User: How can a small helical binder cover a long, greasy helical surface while also suiting the polar and charged groups around it? The target is a bacterial MerR family transcriptional regulator.

Target sequence: MAKGQSDRLFCQFPKRPDTTPLYTIGVVSRMLNIHPQTLRMYERLGLVKPARTEGNTRLYSEADVERIRRIQFLTKELGVNLAGVEVIFDLLEKIEQMQRQMREEMERRTKEMEEEIRRLRRLLGKVVRG

Starting 64-residue minibinder: SKAFEATKKRAYDILDEMAIVHKEADKIDPKEYEKIMLEGFDELFILVDLLIKYHREENERLNS

In silico complex, binder last:
Amino acid sequence: MAKGQSDRLFCQFPKRPDTTPLYTIGVVSRMLNIHPQTLRMYERLGLVKPARTEGNTRLYSEADVERIRRIQFLTKELGVNLAGVEVIFDLLEKIEQMQRQMREEMERRTKEMEEEIRRLRRLLGKVVRG
Amino acid sequence: SKAFEATKKRAYDILDEMAIVHKEADKIDPKEYEKIMLEGFDELFILVDLLIKYHREENERLNS
């Protein structure tokens, strides 16, 4: 009970979303069991922005599909209407960006400590031999 | 609602504060940096849950 529904939302984000345009609206509709009209509504509302071919056909990426899954989760499982999705989605994206930044900073500090330990060990080896 | 808007503002304020702490990370003891950032995330998770709650309550009130 201490952890809320937001923890489940974080576990669903990929670390490096693939933005390569891959799927037509019909394919996404079948993949996610979602009506094409709903997908067009998400785009009209600015919640997802698929790429367009030269012939103006929508192509969704894996990142787009994942974003649509999160919209469905917010609307169906958590009871958030589409007006509220924009705020919650923006906050979740910013939180994830901050998590990545913190992870990178902690990794950098660990790497720096390991390098300093190696330097000190080399210096100690010179003293013992010298 | 006022509760929703206040909670939203608090969440964005925390993110801004954490961004400042991250920017100054080199000047902060690693353990203290980690503590501050993890506490910020804990509060953010609570605030997101509250935003979802307040949003549901407002919808129910308007539809009743």
């Amino acid at each position: 009970m201490a952890k809320g529904q937001s923890d489940r939302l974080f576990c669903q984000f990929p670390k490096r979303p693939d933005t390569t345009p891959l799927y037509t609206i019909g394919v996404v509709s079948r993949m996610l069991n979602i009506h094409p009209q709903t997908l067009r509504m998400y785009e009209r509302l600015g919640l997802v922005k698929p790429a367009r071919t030269e012939g103006n056909t929508r192509l969704y990426s894996e990142a787009d599909v994942e974003r649509i899954r999160r919209i469905q989760f917010l609307t169906k499982e958590l009871g958030v209407n589409l007006a509220g999705v924009e705020v919650i989605f923006d906050l979740l994206e910013k939180i994830e960006q901050m998590q990545r930044q913190m992870r990178e900073e902690m990794e950098r500090r660990t790497k720096e400590m390991e390098e300093e330990i190696r330097r000190l060990r080399r210096l100690l080896g010179k003293v013992v031999r010298g | 609602s006022k509760a929703f808007e206040a909670t939203k503002k608090r969440a964005y304020d925390i993110l801004d504060e954490m961004a400042i702490v991250h920017k100054e990370a080199d000047k902060i003891d690693p353990k203290e940096y980690e503590k501050i950032m993890l506490e910020g995330f804990d509060e953010l998770f609570i605030l997101v849950d509250l935003l979802i709650k307040y949003h549901r309550e407002e919808n129910e009130r308007l539809n009743s």

Advisor: It needs side chains that bury the hydrophobic surface without stranding polar groups. All structures and binding effects here are model predictions, not experimental findings. Each mutant is built on the current lead and compared with it, beginning with the starting design. Edits always refer to binder residues.

User: His22 rests on target Gln101, while Asp49 touches target Gly4 and hydrogen-bonds to the Gln5 and Ser6 backbone. After H22L and D49K, does predicted binding go down?

Advisor: Yes, sharply, and no reliable complex emerges. Losing the aspartate's hydrogen bonds may matter, but the edits cannot be separated.

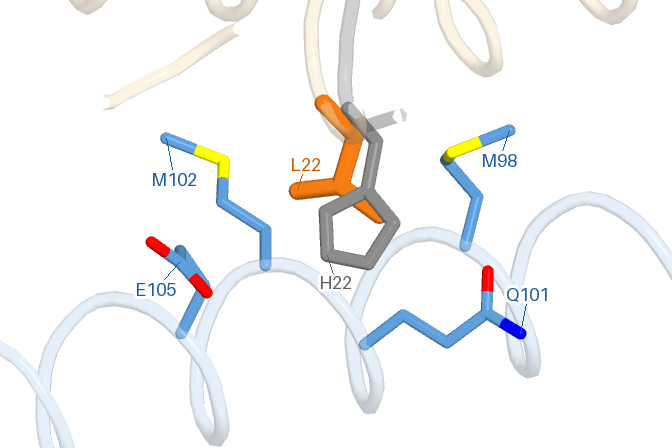
H22L near target Met98, Gln101, Met102 and Glu105, with old side chains gray, new ones orange and target residues blue. Throughout, dashed lines are the polar contacts of just the one model drawn; the description keeps to bonds found in a majority of the models.

User: Ala25 meets target Glu105 and Arg109, and Tyr33 covers target Met102, Glu105 and Met106. Verdict on A25S with Y33Q?

Advisor: Strongly detrimental in the prediction, with no dependable pose. Glutamine may cover the methionines less well than a ring does.

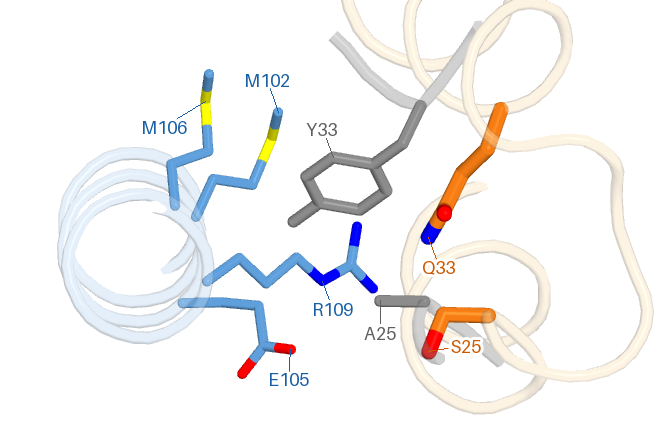
Y33Q and A25S near target Met102, Glu105, Met106 and Arg109.

User: Met18 touches target Met98, Tyr33 and Glu34 share target Met102 and Met106, and Phe45 meets target Ser6, Phe10 and Ile95. Do M18F, Y33F, E34A and F45I make association less stable?

Advisor: Yes, it is predicted to be far less stable. The binder's placement becomes uncertain, leaving no contacts to explain why.

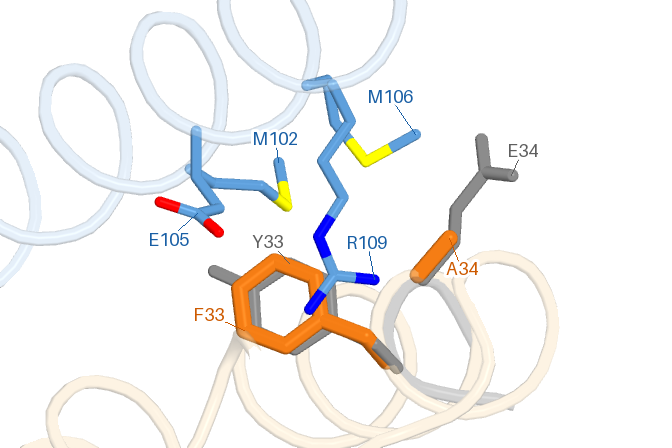
Y33F and E34A near target Met102, Glu105, Met106 and Arg109.

User: On the target, Lys8 touches Val87, Tyr33 covers Met102, Phe41 spans Ile95, Met98, Gln99 and Met102, and Leu51 grazes Leu91. Which way do K8E, Y33L, F41H and L51A push binding?

Advisor: Steeply downward, the model predicts, without a credible pose. Putting polar histidine on that greasy patch is one possible cause.

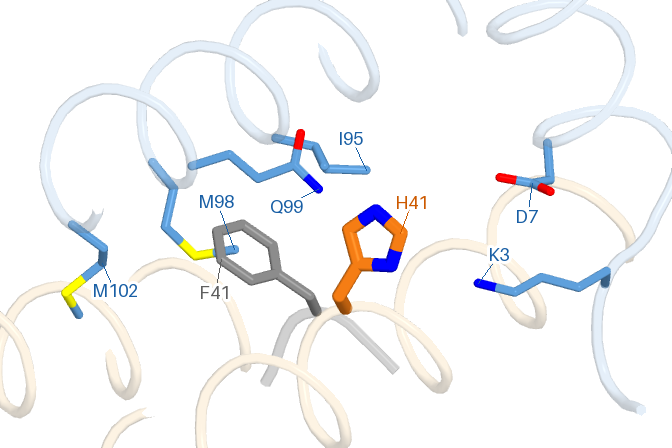
F41H near target Ile95, Met98, Gln99 and Met102.

User: Phe45 contacts target Ser6, Phe10 and Ile95, and His55 touches target Val80 and hydrogen-bonds to Asn81. Does binding fall after F45E and H55M?

Advisor: No, it is predicted to rise, making this the current lead. Glu45 lies against target Ser6 and Phe10, while Met55 reaches target Gly84 and Ile88. New hydrophobic packing may offset the lost hydrogen bonds, though either edit could be responsible.

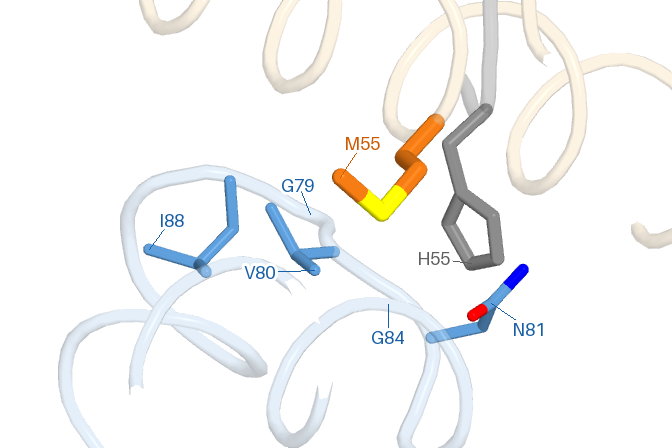
H55M near target Val80, Asn81, Gly84 and Ile88.

User: Tyr12 hydrogen-bonds to target Asp90 and touches Leu91 and Lys94, while Met55 sits on target Gly84 and Ile88. Verdict on Y12R with M55N?

Advisor: Beneficial, as modelled, and both are carried forward. Arg12 has no persistent target contact here. Asn55 touches target Val80 and restores hydrogen bonds to Asn81, including its backbone, suggesting that a compact amide suits this loop.

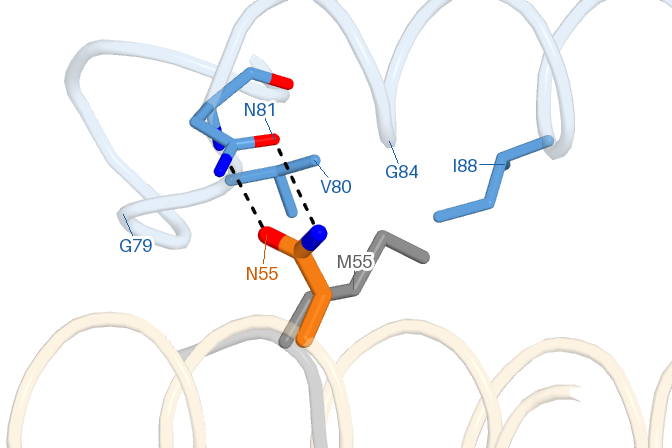
M55N near target Val80, Asn81, Gly84 and Ile88.

User: Ala6 and Asp42 make no lasting target contact, His22 touches target Gln101, and Asp49 meets target Gly4 and Ser6. Do A6K, H22L, D42K and D49K destabilize association?

Advisor: No, the computed association is more stable, and this becomes the current lead. Leu22 covers target Met98, Gln101 and Met102. Lys49 lies along target Met1 and Phe10 and hydrogen-bonds to Ser6, while Lys6 and Lys42 have no steady target partners.

H22L and D49K fared badly in the starting design, so context apparently matters. Perhaps Glu45, one helical turn away, now helps position Lys49.

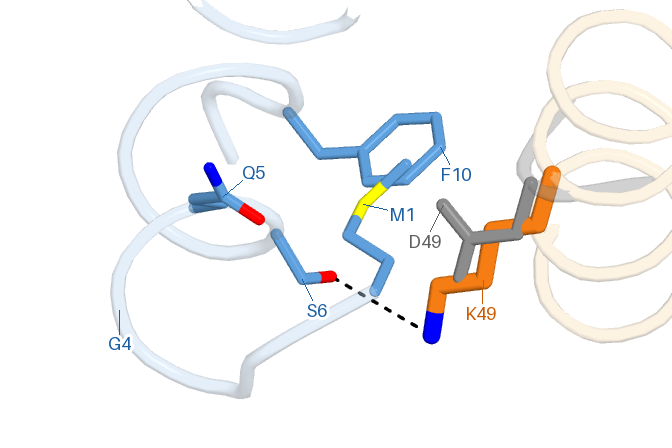
D49K near target Met1, Gly4, Gln5, Ser6 and Phe10.

User: Asp26 brushes target Arg109, and Asn55 hydrogen-bonds to target Asn81. Where do D26F and N55Y push binding?

Advisor: Far downward in the prediction. Phe26 still only brushes Arg109. Tyr55 spreads across target Val80, Gly84, Val87 and Ile88, but both it and binder Asn59 lack hydrogen bonds to Asn81. The extra bulk probably disrupts that polar network.

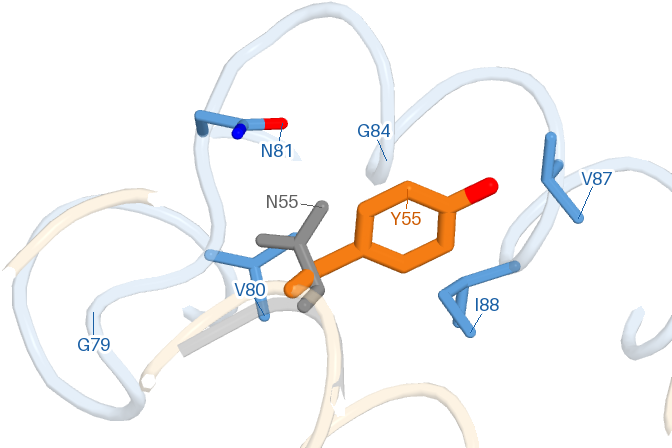
N55Y near target Val80, Asn81, Gly84, Val87 and Ile88.

User: Lys8 rests on target Val87, and Glu45 on target Phe10. Does binding drop after K8R and E45D?

Advisor: Yes, a drop is predicted. Both keep their partners, but Leu22 loses target Met102 and Lys49 loses target Phe10. Even with charges preserved, side-chain shape may affect nearby packing.

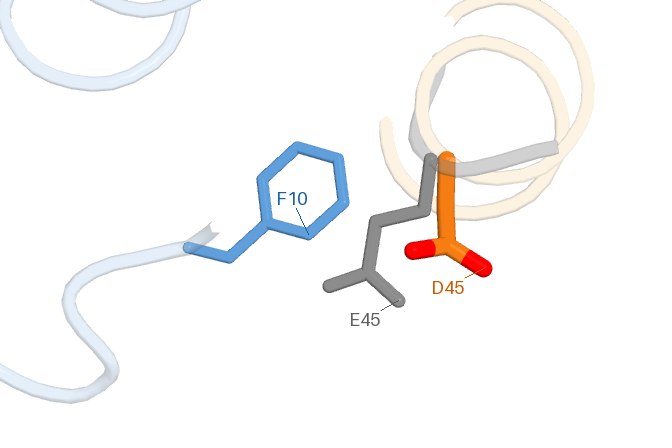
E45D beside target Phe10.

User: On the target, Ala11 touches Leu91, Leu15 meets Lys94 and Ile95, Asp26 grazes Arg109, and Val48 contacts Phe10 and Leu92. Verdict on A11I, L15I, D26E and V48I?

Advisor: Detrimental, by prediction. Ile11 keeps target Leu91 and Glu26 remains peripheral, but Ile15 shifts to target Ile95 and Met98, and Ile48 to Leu91 and Ile95. Lys49 loses target Met1 and Phe10. The isoleucines may distort a close fit.

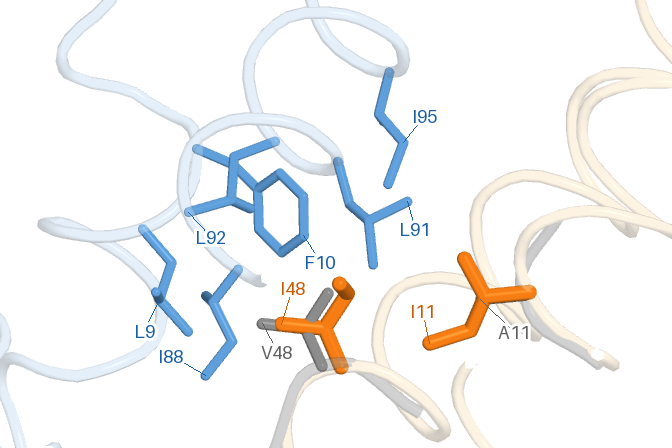
V48I and A11I near target Phe10, Leu91, Leu92 and Ile95.

User: Lys8 contacts target Val87, and Pro30 skims target Arg109. Do K8P and P30D make association less stable?

Advisor: Yes, the modelled association weakens. Pro8 keeps Val87, and Asp30 gains a salt bridge to Arg109. Proline lacks a backbone NH, so strain in the first helix could outweigh that gain.

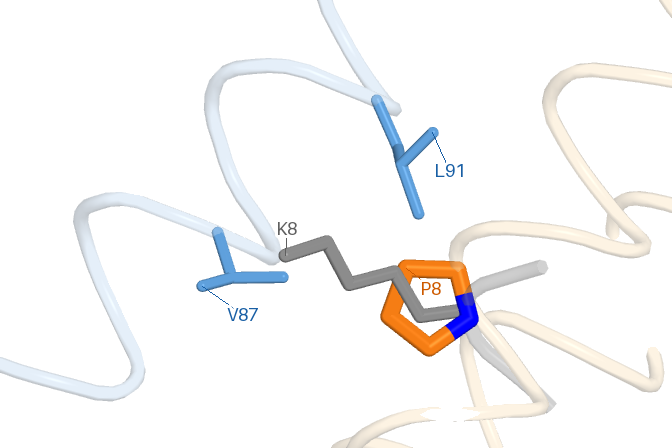
K8P near target Val87 and Leu91.

User: Ala25 touches target Glu105 and makes a backbone hydrogen bond with Arg109, while Leu51 lies on target Ile88. Which way do A25S and L51R move binding?

Advisor: Sharply downward, the model says, with no trustworthy pose. Burying arginine against isoleucine is probably costly, although A25S also appeared in an earlier poor mutant.

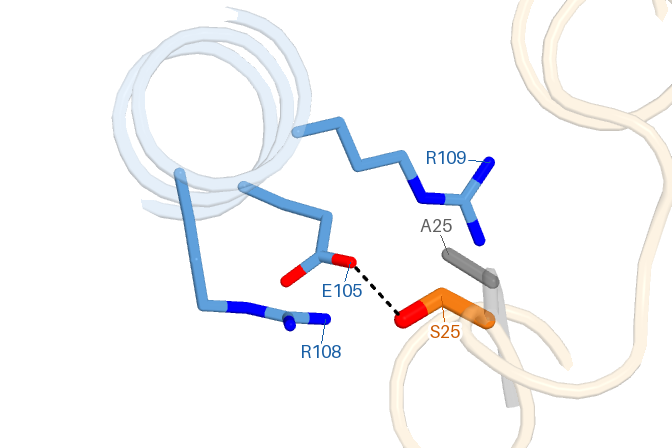
A25S near target Glu105, Arg108 and Arg109.

User: Met18 meets target Met98, and Ile52 nestles among target Leu78, Val80 and Ile88. Does binding decline after M18V and I52L?

Advisor: Yes, a large decline is predicted, and the pose is unresolved. Valine may be too short, or leucine wrongly branched, despite both being hydrophobic.

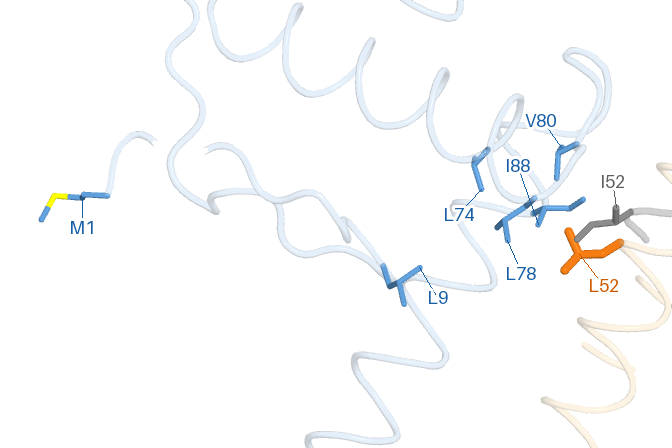
I52L near target Leu74, Leu78, Val80 and Ile88.

User: Lys8 packs against target Val87, and Glu45 against target Phe10. Verdict on K8F with E45F?

Advisor: Detrimental in the model. Both rings keep those same partners, while Leu22 loses target Met102. The added aromatic surface apparently buys little.

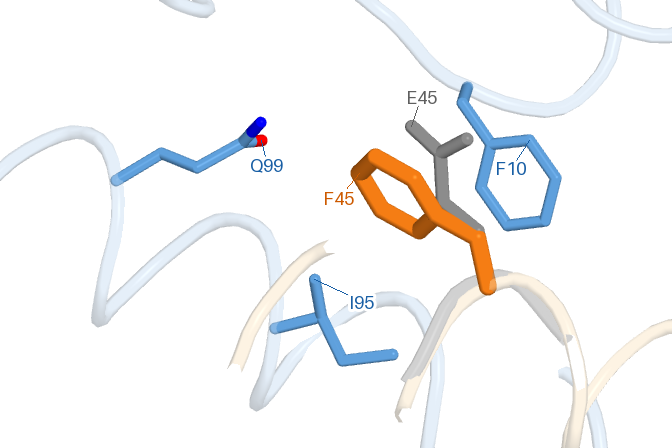
E45F near target Phe10, Ile95 and Gln99.

User: Ile28 only grazes target Arg109, while Glu45 leans on target Phe10. Do I28K and E45G loosen association?

Advisor: Yes, it is expected to loosen. Lys28 stays marginal, Gly45 hardly reaches Phe10, and Lys49 loses that contact. Glycine may both remove packing and weaken the helix.

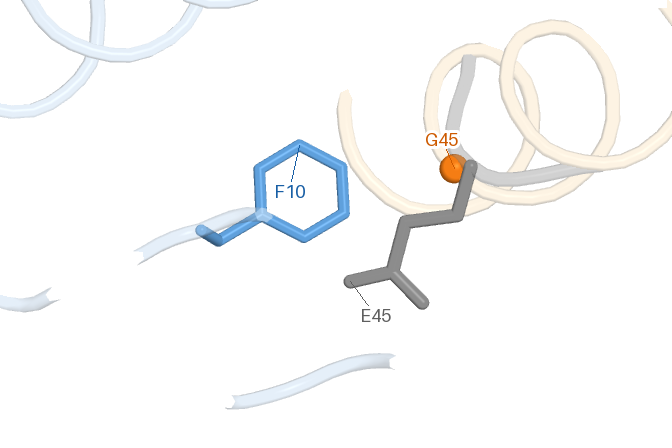
E45G beside target Phe10.

User: On the target, Ala11 touches Leu91, Tyr33 touches Met102, Phe41 covers Ile95, Met98 and Gln99, and Glu45 meets Phe10. Where do A11V, Y33E, F41S and E45L send binding?

Advisor: Far downward in the prediction, with no convincing complex. Replacing two rings with polar groups probably leaves hydrophobic target surface uncovered.

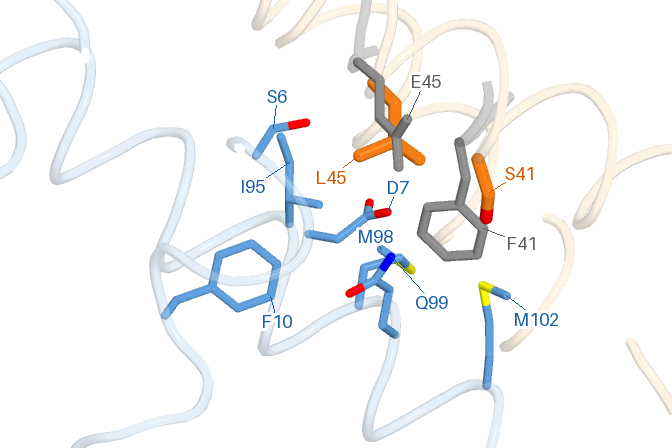
F41S and E45L near target Phe10, Ile95, Met98 and Gln99.

User: In the current lead, Arg12 lies against the like-charged target Lys94, and Glu45 against target Phe10. Does binding go down after R12V and E45D?

Advisor: Yes, predicted binding falls. Val12 has no stable contact and Asp45 keeps Phe10, but Lys49 loses target Met1 and Phe10, and Leu22 loses target Met102. Both E45D mutants disturb these neighbors at the interface, hinting that glutamate's length matters, though neither isolates it.

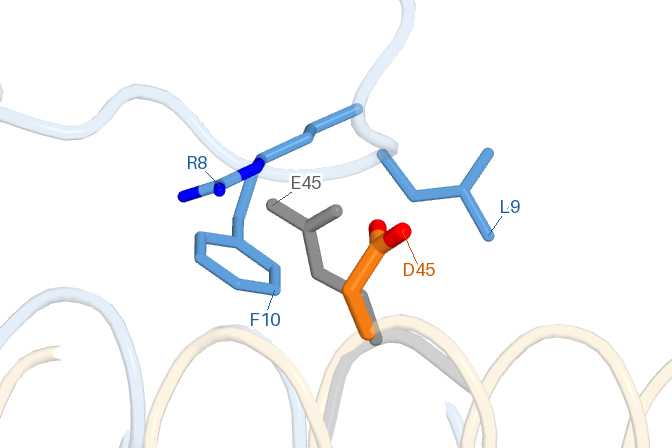
E45D near target Arg8, Leu9 and Phe10.

User: Which design is best overall, and what does this target want?

Advisor: The best carries A6K, Y12R, H22L, D42K, F45E, D49K and H55N. It is predicted to bind far better than the start, with a confidently modelled interface.

Final sequence: SKAFEKTKKRARDILDEMAIVLKEADKIDPKEYEKIMLEGFKELEILVKLLIKYNREENERLNS

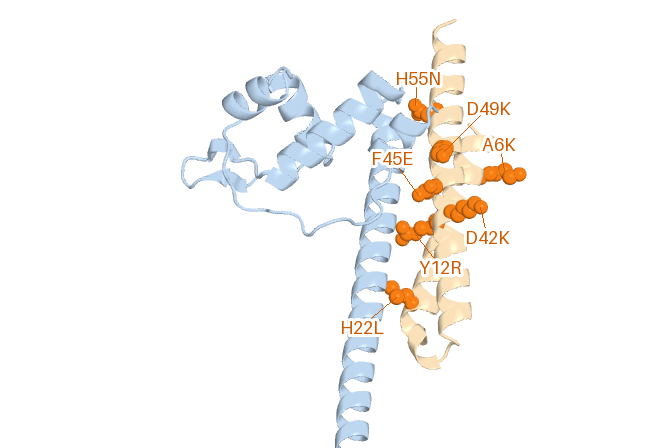
The final complex, with the target pale blue, the binder pale orange and side chains that differ from the start as orange spheres.

Advisor: The predictions favor a closely fitted hydrophobic core, although the edits came in groups and individual preferences remain inferences. Small Ala11 and the aliphatic Leu15, Met18 and Leu22 follow the target helix from Leu91 to Met102, alongside aromatic Tyr33 and Phe41. Val48, Leu51 and Ile52 cover target Leu92, Ile88 and Leu78.

At the edges, they favor long, charged Glu45 and Lys49 beside target Phe10, and compact Asn55 and Asn59 hydrogen-bonding to target Asn81. They disfavor polar replacements in the core, bulky rings at 55, proline or glycine within the helices, and assuming that similar hydrophobic side chains are interchangeable.